The starting design was a 118-residue nanobody modelled against an ACB domain-containing protein from Protostomia. Nothing was measured at the bench: the structures and all effects on binding were computed predictions.

Target sequence: MTEVQTFDEAVSRVRDLTQKPSDDELLELYGLFKQATEGDNTADRPGITNLKGRYKWDSWTAKKGLSKEDAQNEYVAKVKQLMTKYEHS

Starting nanobody: QVQLQESGGGLVQPGGSLRLSCIASGRTSRIFAMGWFRQVPGKERTFVSGIVWDRGDAYYVNSVKGRFTISRDRAKNTVYLQMNSLKPEDTAVYYCAASDLQDDYSYWGQGTQVTVSS

Folding the sequences together gives this model.
Amino acid sequence: MTEVQTFDEAVSRVRDLTQKPSDDELLELYGLFKQATEGDNTADRPGITNLKGRYKWDSWTAKKGLSKEDAQNEYVAKVKQLMTKYEHS
Amino acid sequence: QVQLQESGGGLVQPGGSLRLSCIASGRTSRIFAMGWFRQVPGKERTFVSGIVWDRGDAYYVNSVKGRFTISRDRAKNTVYLQMNSLKPEDTAVYYCAASDLQDDYSYWGQGTQVTVSS
């Protein structure tokens, strides 16, 4: 069983999940990833013609204020949780 | 991947009603949202209504609010658009569309004609 310890390992290992996480779990991962790599969201919110983009934007904005390091740690913790919950290679 | 098939279009008098259906098949577990766009000849497709598949949150362009209702039946992989109080300006080809969170692709149906004329 491979232990996930770093952000880079977590980003790689999430692709090993063989079951699809829920949309809410995927949005959480997206928001943490963007906060961890780019910091606070400063982009404009997409309009209703782009619902995917709006929900992604909201998920990133919900992480506003987390440092990049804290967001990385939360991302790692979330990936560990998902790998316990779902089948993976 | 995801295939979409619309039905329910037709000719109706002003003030009438139609119900559009769109059945999704294939890798439907990937669907995040479904919706309807419409196109009149010579114009770009424009958003009409959308629904987030799991949460059920519904969205409408202002010109159809109060007249159109989007809904879904998750068991049948189907989205519906109930169109009431139809006006001649609602005349268009209506396209079903779907998206997911992970891919950049949008999925589209072939379209169904709605004509509102006396």
């Amino acid at each position: 069983m491979t232990e996930v310890q770093t952000f880079d390992e977590a980003v790689s290992r999430v692709r090993d999940l063989t079951q699809k996480p829920s949309d809410d779990e995927l949005l959480e991962l997206y928001g943490l990833f963007k906060q961890a790599t780019e910091g606070d969201n400063t982009a404009d919110r997409p309009g209703i013609t782009n619902l995917k983009g709006r929900y992604k934007w909201d998920s990133w904005t919900a992480k506003k204020g987390l440092s990049k390091e804290d967001a990385q740690n939360e991302y790692v913790a979330k990936v560990k949780q998902l790998m316990t919950k779902y089948e993976h290679s | 991947q995801v295939q979409l098939q619309e039905s329910g279009g037709g000719l109706v008098q002003p003030g009438g009603s139609l119900r559009l259906s769109c059945i999704a098949s294939g890798r439907t577990s990937r669907i995040f949202a479904m919706g309807w766009f419409r196109q009149v000849p010579g114009k770009e497709r424009t958003f009409v209504s959308g629904i987030v598949w799991d949460r059920g949150d519904a969205y409408y362009v202002n010109s159809v609010k109060g007249r159109f209702t989007i809904s879904r039946d998750r068991a049948k992989n189907t989205v519906y658009l109930q169109m009431n109080s139809l006006k001649p300006e609602d005349t268009a080809v209506y396209y079903c569309a779907a998206s997911d969170l992970q891919d950049d692709y949008s999925y589209w149906g072939q379209g169904t004609q709605v004509t509102v004329s006396s």

Residues are numbered sequentially along each chain, not by an antibody scheme.

The nanobody sat across two helical stretches of the target and an adjoining loop. From CDR1, Phe32 lay against the target's Asp23, Lys52 and Tyr55, and Ala33 against its Leu51, while framework Phe47 covered the target's Ile48 and Thr49. In CDR2, Val52, Arg55, Asp57 and Tyr59 surrounded the target's Tyr55, with Arg55 also forming a salt bridge to the target's Asp24. From CDR3, Leu101 and Gln102 met the target's Leu27 and Leu26, respectively, and the backbones of Leu101 and Asp103 hydrogen-bonded to its Lys56 and Lys52.

## Variant 1: Ser29, Asp54, Gln102

The binder received aspartate in place of Ser29, asparagine in place of Asp54 and glutamate in place of Gln102. On the target, Ser29 had grazed Lys20, Asp54 had sat near the equally negative Asp23, and Gln102 had rested on Leu26.

Predicted binding was about the same, and the starting design was kept. Asn54 hydrogen-bonded to the target's Asp23, Asp29 still only grazed Lys20, and Glu102 made no lasting contact. A gain and a loss may have cancelled.

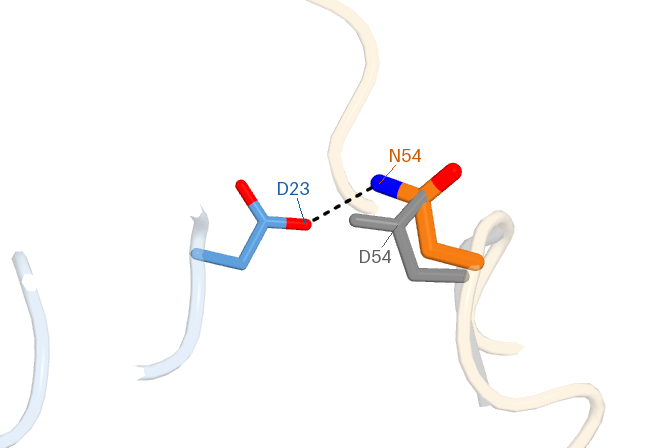
Asparagine in place of Asp54 beside Asp23, with the old side chain gray, the new one orange and the target blue. These views use one predicted model apiece and draw its polar contacts as dashes; some don't hold up in repeat predictions, and the text doesn't count them.

## Variant 2: Asp54

Glutamate in place of Asp54 lengthened the acidic side chain next to the target's Asp23.

The mutation was predicted to improve binding, giving a new best design so far. Glu54 lay against Asp23 and hydrogen-bonded to its backbone. The two negative charges remained close, so the benefit probably came from the reach of the extra methylene group.

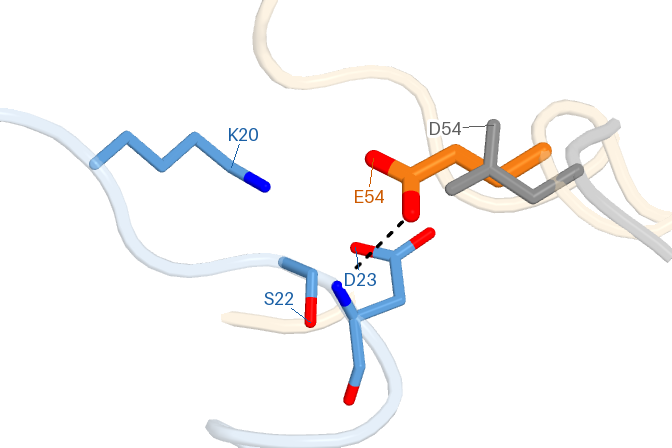
Glutamate in place of Asp54, with the target's Lys20, Ser22 and Asp23.

## Variant 3: Phe32, Glu54, Tyr59

This variant had lysine in place of both Phe32 and Glu54, and isoleucine in place of Tyr59. On the target, Phe32 had touched Asp23, Lys52 and Tyr55, Glu54 had held Asp23, and Tyr59 had covered Ile48, Leu51 and Tyr55, hydrogen-bonding to the last.

It was expected to be a far weaker binder and was dropped. No reliable binding position emerged. Removing two rings from a largely nonpolar patch was a plausible cause, though no single mutation could be blamed.

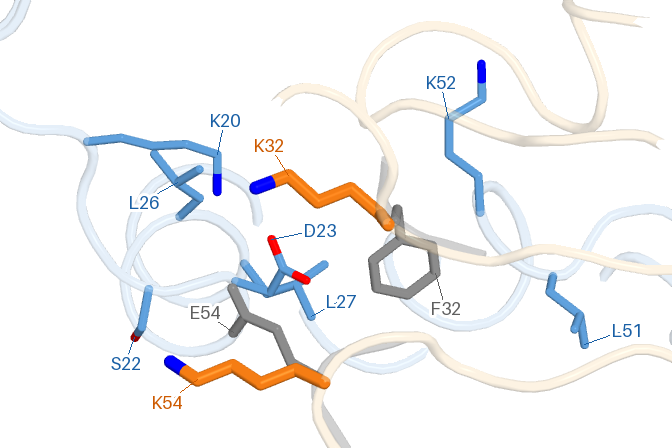
Lysines in place of Phe32 and Glu54, overlaid on the earlier pose near the target's Asp23, Leu51 and Lys52.

## Variant 4: Asp100

In CDR3, proline went in place of Asp100, which had only brushed the target's Lys52.

The modelled interface was neither better nor worse, and proline was not retained. The backbone of Pro100 hydrogen-bonded to Lys52, apparently with little net benefit.

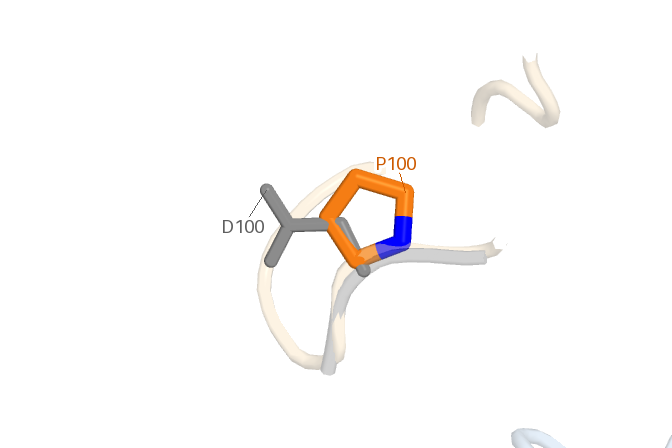
Proline in place of Asp100, with no target residue near enough to draw.

## Variant 5: Asp100

Threonine in place of Asp100 put a small, neutral side chain at the same glancing contact with the target's Lys52.

The modelled interface improved, and Thr100 joined Glu54 in the best design so far. Threonine itself hardly touched Lys52. Elsewhere, the binder's Phe32 gained contact with the target's Leu51, while the binder's Asp103 lost its backbone hydrogen bond to Lys52. The loop may have settled differently, but the local contacts did not explain the gain.

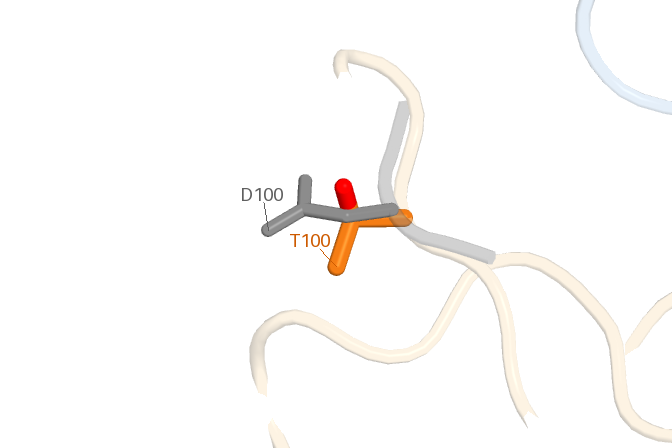
Threonine in place of Asp100, with no target residue within drawing distance.

## Variant 6: Ile31, Glu54, Asp57

The mutations were histidine in place of Ile31, lysine in place of Glu54 and threonine in place of Asp57. Ile31 had skimmed the target's Asp23, Glu54 had bonded to that residue's backbone, and Asp57 had hydrogen-bonded to the target's Tyr55.

Together they were predicted to impair binding severely, and none was kept. Both hydrogen bonds disappeared, Lys54 sat near the target's positive Lys20, and His31 made only light contact. The binder's Asp104 also lost a salt bridge to the target's Lys52. These changes probably outweighed new backbone hydrogen bonds from CDR3 to that lysine.

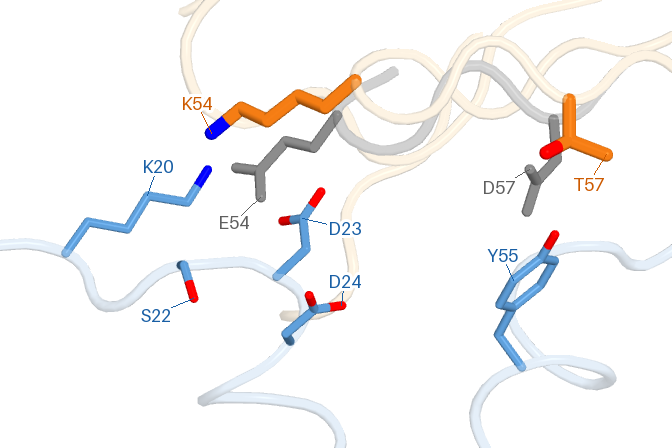
Lysine in place of Glu54 and threonine in place of Asp57, with the target's Lys20, Asp23 and Tyr55.

## Variant 7: Met34, Asp104, Tyr105

Valine went in place of Met34, glycine in place of Asp104 and tryptophan in place of Tyr105. Met34 had made no consistent target contact, Asp104 had paired with the target's Lys52, and Tyr105 had just reached its Thr49 and Leu51.

This variant was expected to be a stronger binder, and all three mutations were carried forward. Trp105 lay on Leu51 and hydrogen-bonded to the Thr49 backbone. Gly104 gave up the salt bridge, and Val34 stayed out of the interface. The larger ring, a freer loop or altered internal packing could each have contributed.

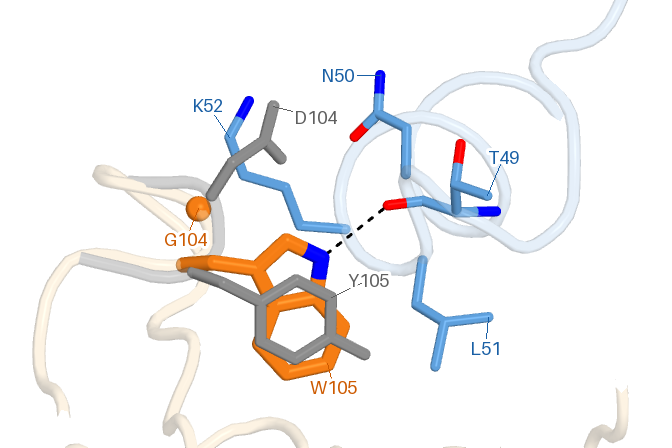
Tryptophan in place of Tyr105 and glycine in place of Asp104, with the target's Thr49, Asn50, Leu51 and Lys52.

## Variant 8: Arg55

Lysine was tried in place of the binder's Arg55, which had formed a salt bridge with the target's Asp24 and leaned on its Tyr55.

Predicted binding held steady, so arginine stayed. Lysine preserved the salt bridge but not the tyrosine contact, suggesting that this extra packing was dispensable.

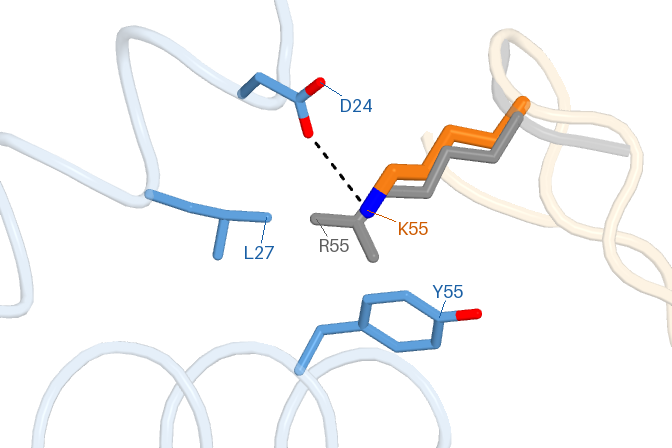
Lysine in place of Arg55, with the target's Asp24, Leu27 and Tyr55.

## Variant 9: Glu54, Tyr59, Trp105

This variant combined tyrosine in place of Glu54 with isoleucine in place of both Tyr59 and Trp105. On the target, Glu54 had engaged Asp23, Tyr59 had spanned Ile48, Leu51 and Tyr55, and Trp105 had met Thr49 and Leu51.

The modelled interface deteriorated sharply, and the variant was set aside. Its placement was too uncertain to assign contacts. Isoleucine offers neither a flat ring nor a side-chain hydrogen bond, which may have mattered, but the three effects could not be separated.

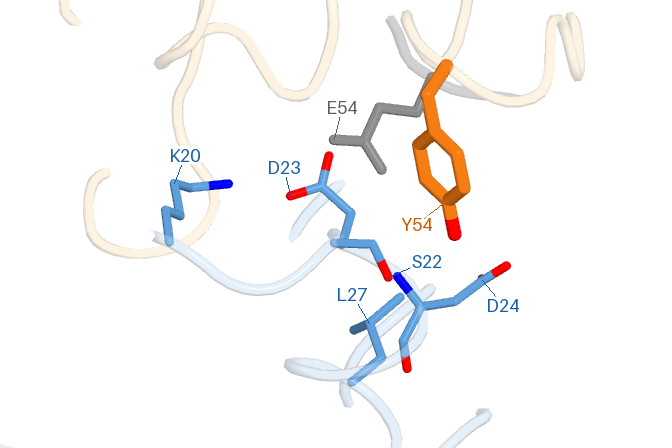
Tyrosine in place of Glu54, with the target's Lys20, Asp23 and Asp24.

## Variant 10: Arg30, Gly50, Leu101

The binder took tryptophan in place of Arg30, tyrosine in place of Gly50 and isoleucine in place of Leu101. Arg30 and Gly50 had lightly touched the target's Lys20 and Leu51, respectively. Leu101 had nestled against the target's Asp23, Leu26 and Leu27, its backbone bonded to Lys56.

The combination was predicted to impair binding greatly and was discarded. The nanobody could not be placed reliably. Crowding at position 50 or altered branching at 101 were possible, untested causes.

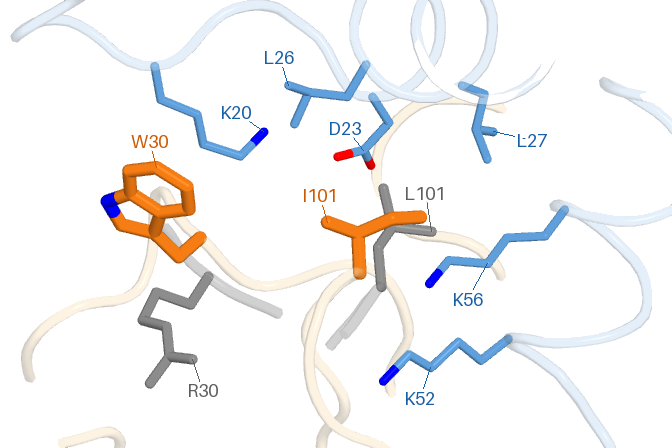
Isoleucine in place of Leu101 and tryptophan in place of Arg30, with the target's Lys20, Asp23, Leu26 and Leu27.

## Variant 11: Leu101

Tyrosine in place of Leu101 changed only the residue seated against the target's Asp23, Leu26 and Leu27.

The result was expected to be a weaker binder, so leucine remained. Tyr101 kept both leucine contacts and the bond to the target's Lys56, and added a hydrogen bond to the Leu26 backbone. However, it left Asp23, while the binder's Phe32 and Tyr59 lost their packing against the target's Leu51 and Ile48, respectively. The larger ring may have nudged the partners out of register.

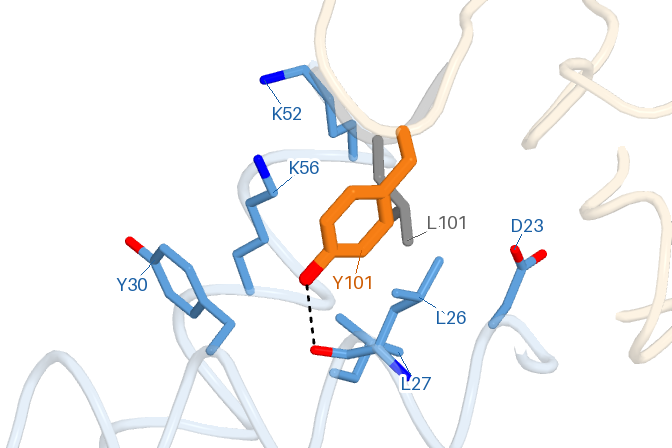
Tyrosine in place of Leu101, with the target's Asp23, Leu26, Leu27 and Lys56.

## Variant 12: Trp105

Tyrosine in place of Trp105 restored the original residue where tryptophan had bonded to the target's Thr49 backbone and covered its Leu51.

Computed binding hardly moved, and Trp105 was kept. Tyrosine only brushed those two residues, so tryptophan's closer contacts seemed to add little. The gain in variant 7 therefore probably owed more to Val34, Gly104 or both.

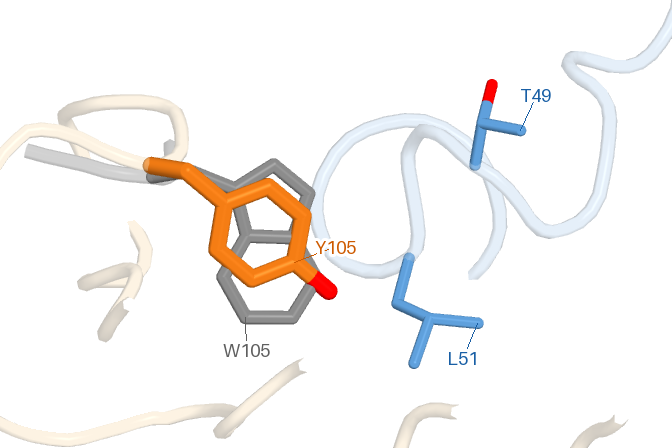
Tyrosine in place of Trp105, with the target's Thr49 and Leu51.

## Variant 13: Ser29

Aspartate in place of Ser29 was tried alone, where serine had grazed the target's Lys20.

No appreciable change in binding was predicted, and serine stayed. Asp29 touched the lysine just as faintly, probably too loosely for the opposite charges to help.

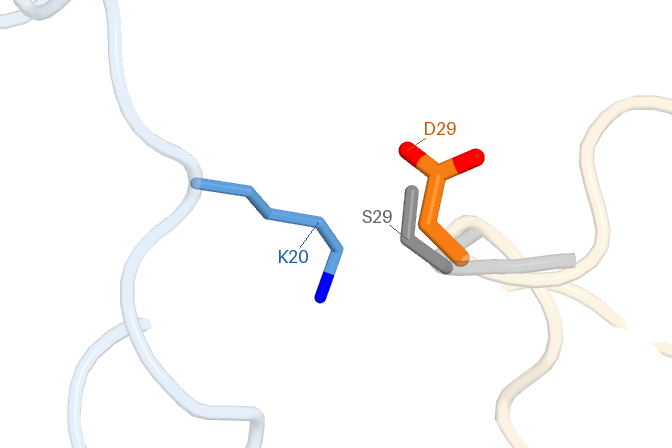
Aspartate in place of Ser29, with the target's Lys20.

## Variant 14: Arg55, Tyr59, Leu101

Phenylalanine went in place of Arg55, threonine in place of Tyr59 and arginine in place of Leu101. On the target, Arg55 had paired with Asp24, Tyr59 had covered Ile48, Leu51 and Tyr55, and Leu101 had met Asp23, Leu26 and Leu27.

A much weaker binder was expected, and the best design so far stood. There was no dependable arrangement to inspect. Losing a salt bridge, shrinking an aromatic contact and bringing charge to the target's leucines could all have hurt.

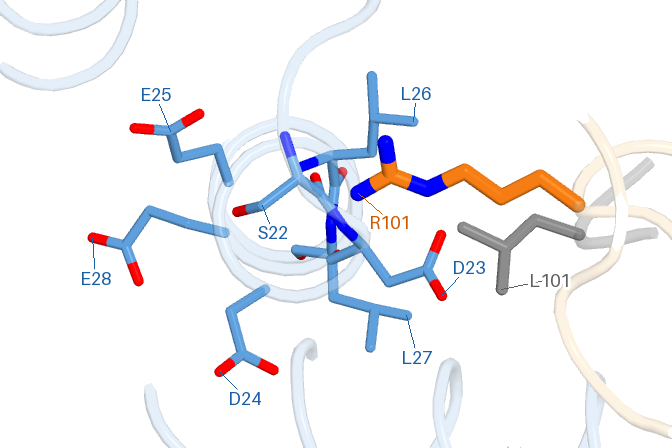
Arginine in place of Leu101, overlaid on the earlier pose beside the target's Ser22 through Glu28.

## Variant 15: Glu54

Threonine was put in place of Glu54, which had lain against the target's Asp23 and bonded to its backbone.

The modelled interface deteriorated, and glutamate was retained. Thr54 scarcely reached Asp23. Removing the like charge apparently did not compensate for the lost packing and hydrogen bond, again pointing to the value of reach.

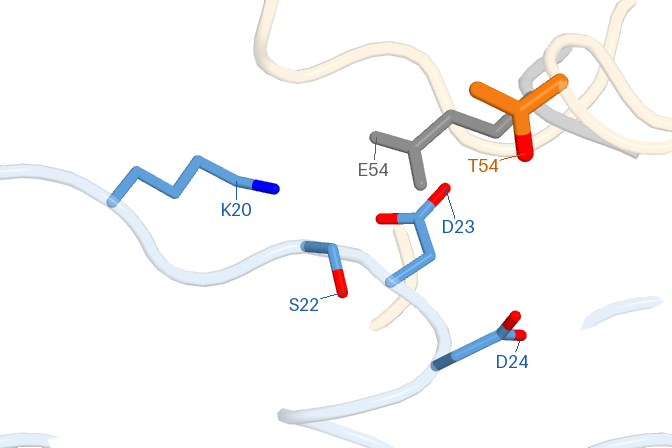
Threonine in place of Glu54, with the target's Lys20, Ser22, Asp23 and Asp24.

## Variant 16: Val52

Isoleucine in place of the binder's Val52 added one carbon to a side chain resting on the target's Tyr55.

The variant was expected to bind about equally well and was not adopted. Ile52 touched the target's Leu51 as well as Tyr55, but the binder's Phe32 lost its own Leu51 contact, perhaps an even trade.

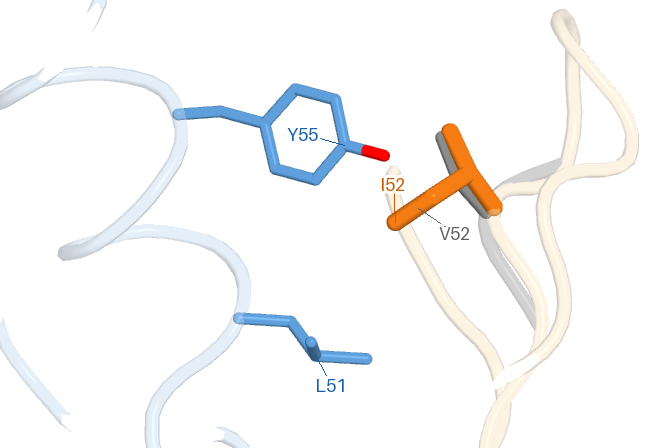
Isoleucine in place of Val52, with the target's Leu51 and Tyr55.

## Variant 17: Val52, Thr100, Leu101

This variant carried phenylalanine in place of Val52, aspartate in place of Thr100 and glutamine in place of Leu101. On the target, Val52 had touched Tyr55, Thr100 had skimmed Lys52, and Leu101 had sat against Asp23, Leu26 and Leu27.

The modelled interface deteriorated greatly, and all three were rejected. No trustworthy contacts could be read. Aspartate reversed an earlier predicted gain, while a bulky ring at 52 and a polar group at 101 may have spoiled the nonpolar fit.

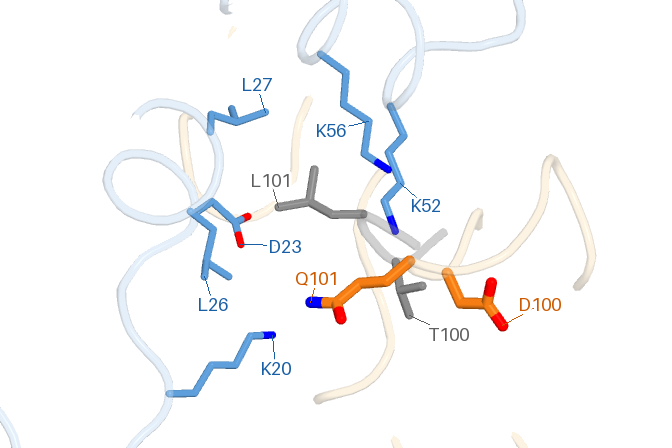
Glutamine in place of Leu101 and aspartate in place of Thr100, with the target's Leu26, Leu27, Lys52 and Lys56.

## Variant 18: Gly104

Tyrosine went in place of Gly104, which had made only marginal contact with the target's Lys52.

This was predicted to impair binding, so glycine stayed. Tyr104 lay against the target's Thr49 and Asn50 and hydrogen-bonded to the Thr49 backbone. Those added contacts did not explain the outcome, although the loop may have benefited from glycine's flexibility.

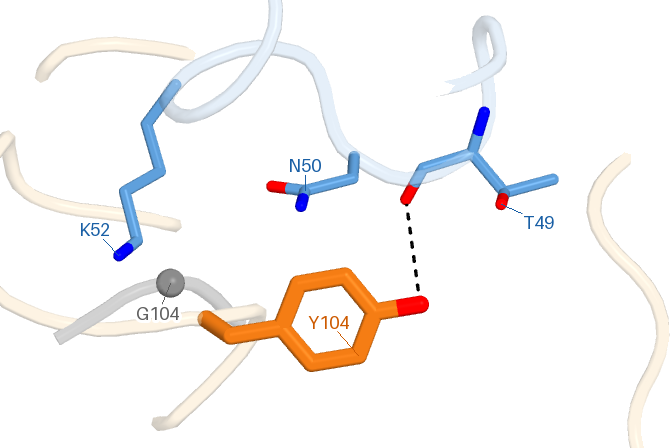
Tyrosine in place of Gly104, with the target's Thr49, Asn50 and Lys52.

## Variant 19: Gln102

Glutamate was tried in place of Gln102, which by then only brushed the target's Lys52 and Lys56.

Predicted binding was essentially unchanged, and glutamine was kept. Glu102 formed no salt bridge with either lysine, suggesting that a loosely placed charge counted for little.

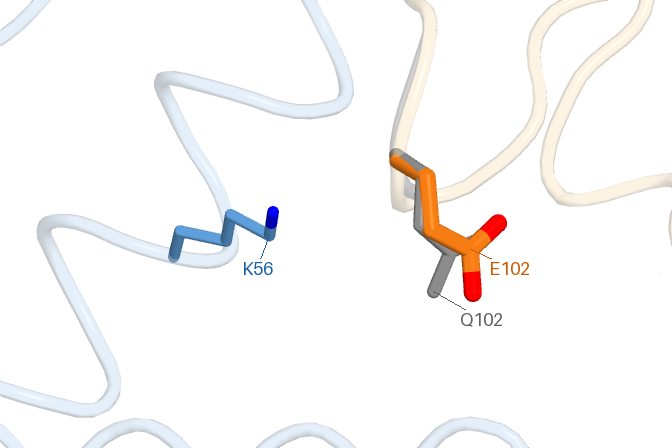
Glutamate in place of Gln102, with the target's Lys56.

## The final design

The overall best was variant 7, expected to be a far stronger binder than the start. It carried valine in place of Met34, glutamate in place of Asp54, threonine in place of Asp100, glycine in place of Asp104 and tryptophan in place of Tyr105.

Final sequence: QVQLQESGGGLVQPGGSLRLSCIASGRTSRIFAVGWFRQVPGKERTFVSGIVWERGDAYYVNSVKGRFTISRDRAKNTVYLQMNSLKPEDTAVYYCAASTLQDGWSYWGQGTQVTVSS

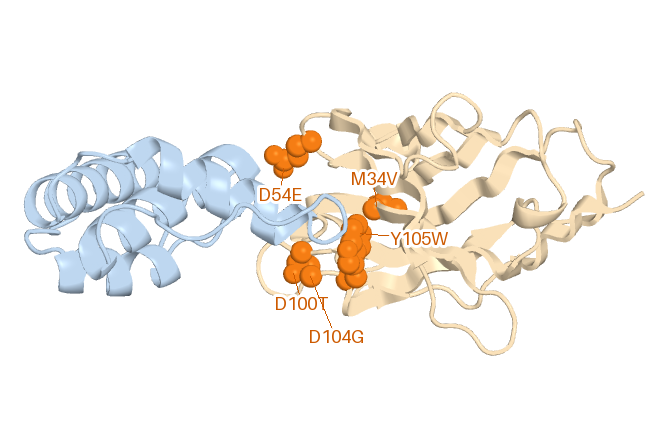
The final complex, with the target pale blue, the binder pale orange and side chains that differ from the start as orange spheres.

The predictions favored a binder that covers the target's Ile48, Leu51 and Tyr55 with aromatic side chains at 32, 47 and 59, supported by valine or isoleucine at 52 and by hydrogen bonds from Asp57 and Tyr59 to that target tyrosine. The case for the rings and Asp57 rested on contacts and combined mutations, since none was changed alone. Along the target's Asp23 to Leu27 stretch, the predictions favored leucine at 101 and a glutamate at 54 that reaches the backbone, and accepted either arginine or lysine at 55 opposite Asp24.

Elsewhere in CDR3, they favored threonine at 100 and glycine at 104, with tryptophan or tyrosine at 105. Acidic residues at 29 and 102 brought no predicted benefit. The changes to avoid, by these predictions, were threonine at 54, a bulky tyrosine at 101 or 104, and replacing several of the main contact residues at once.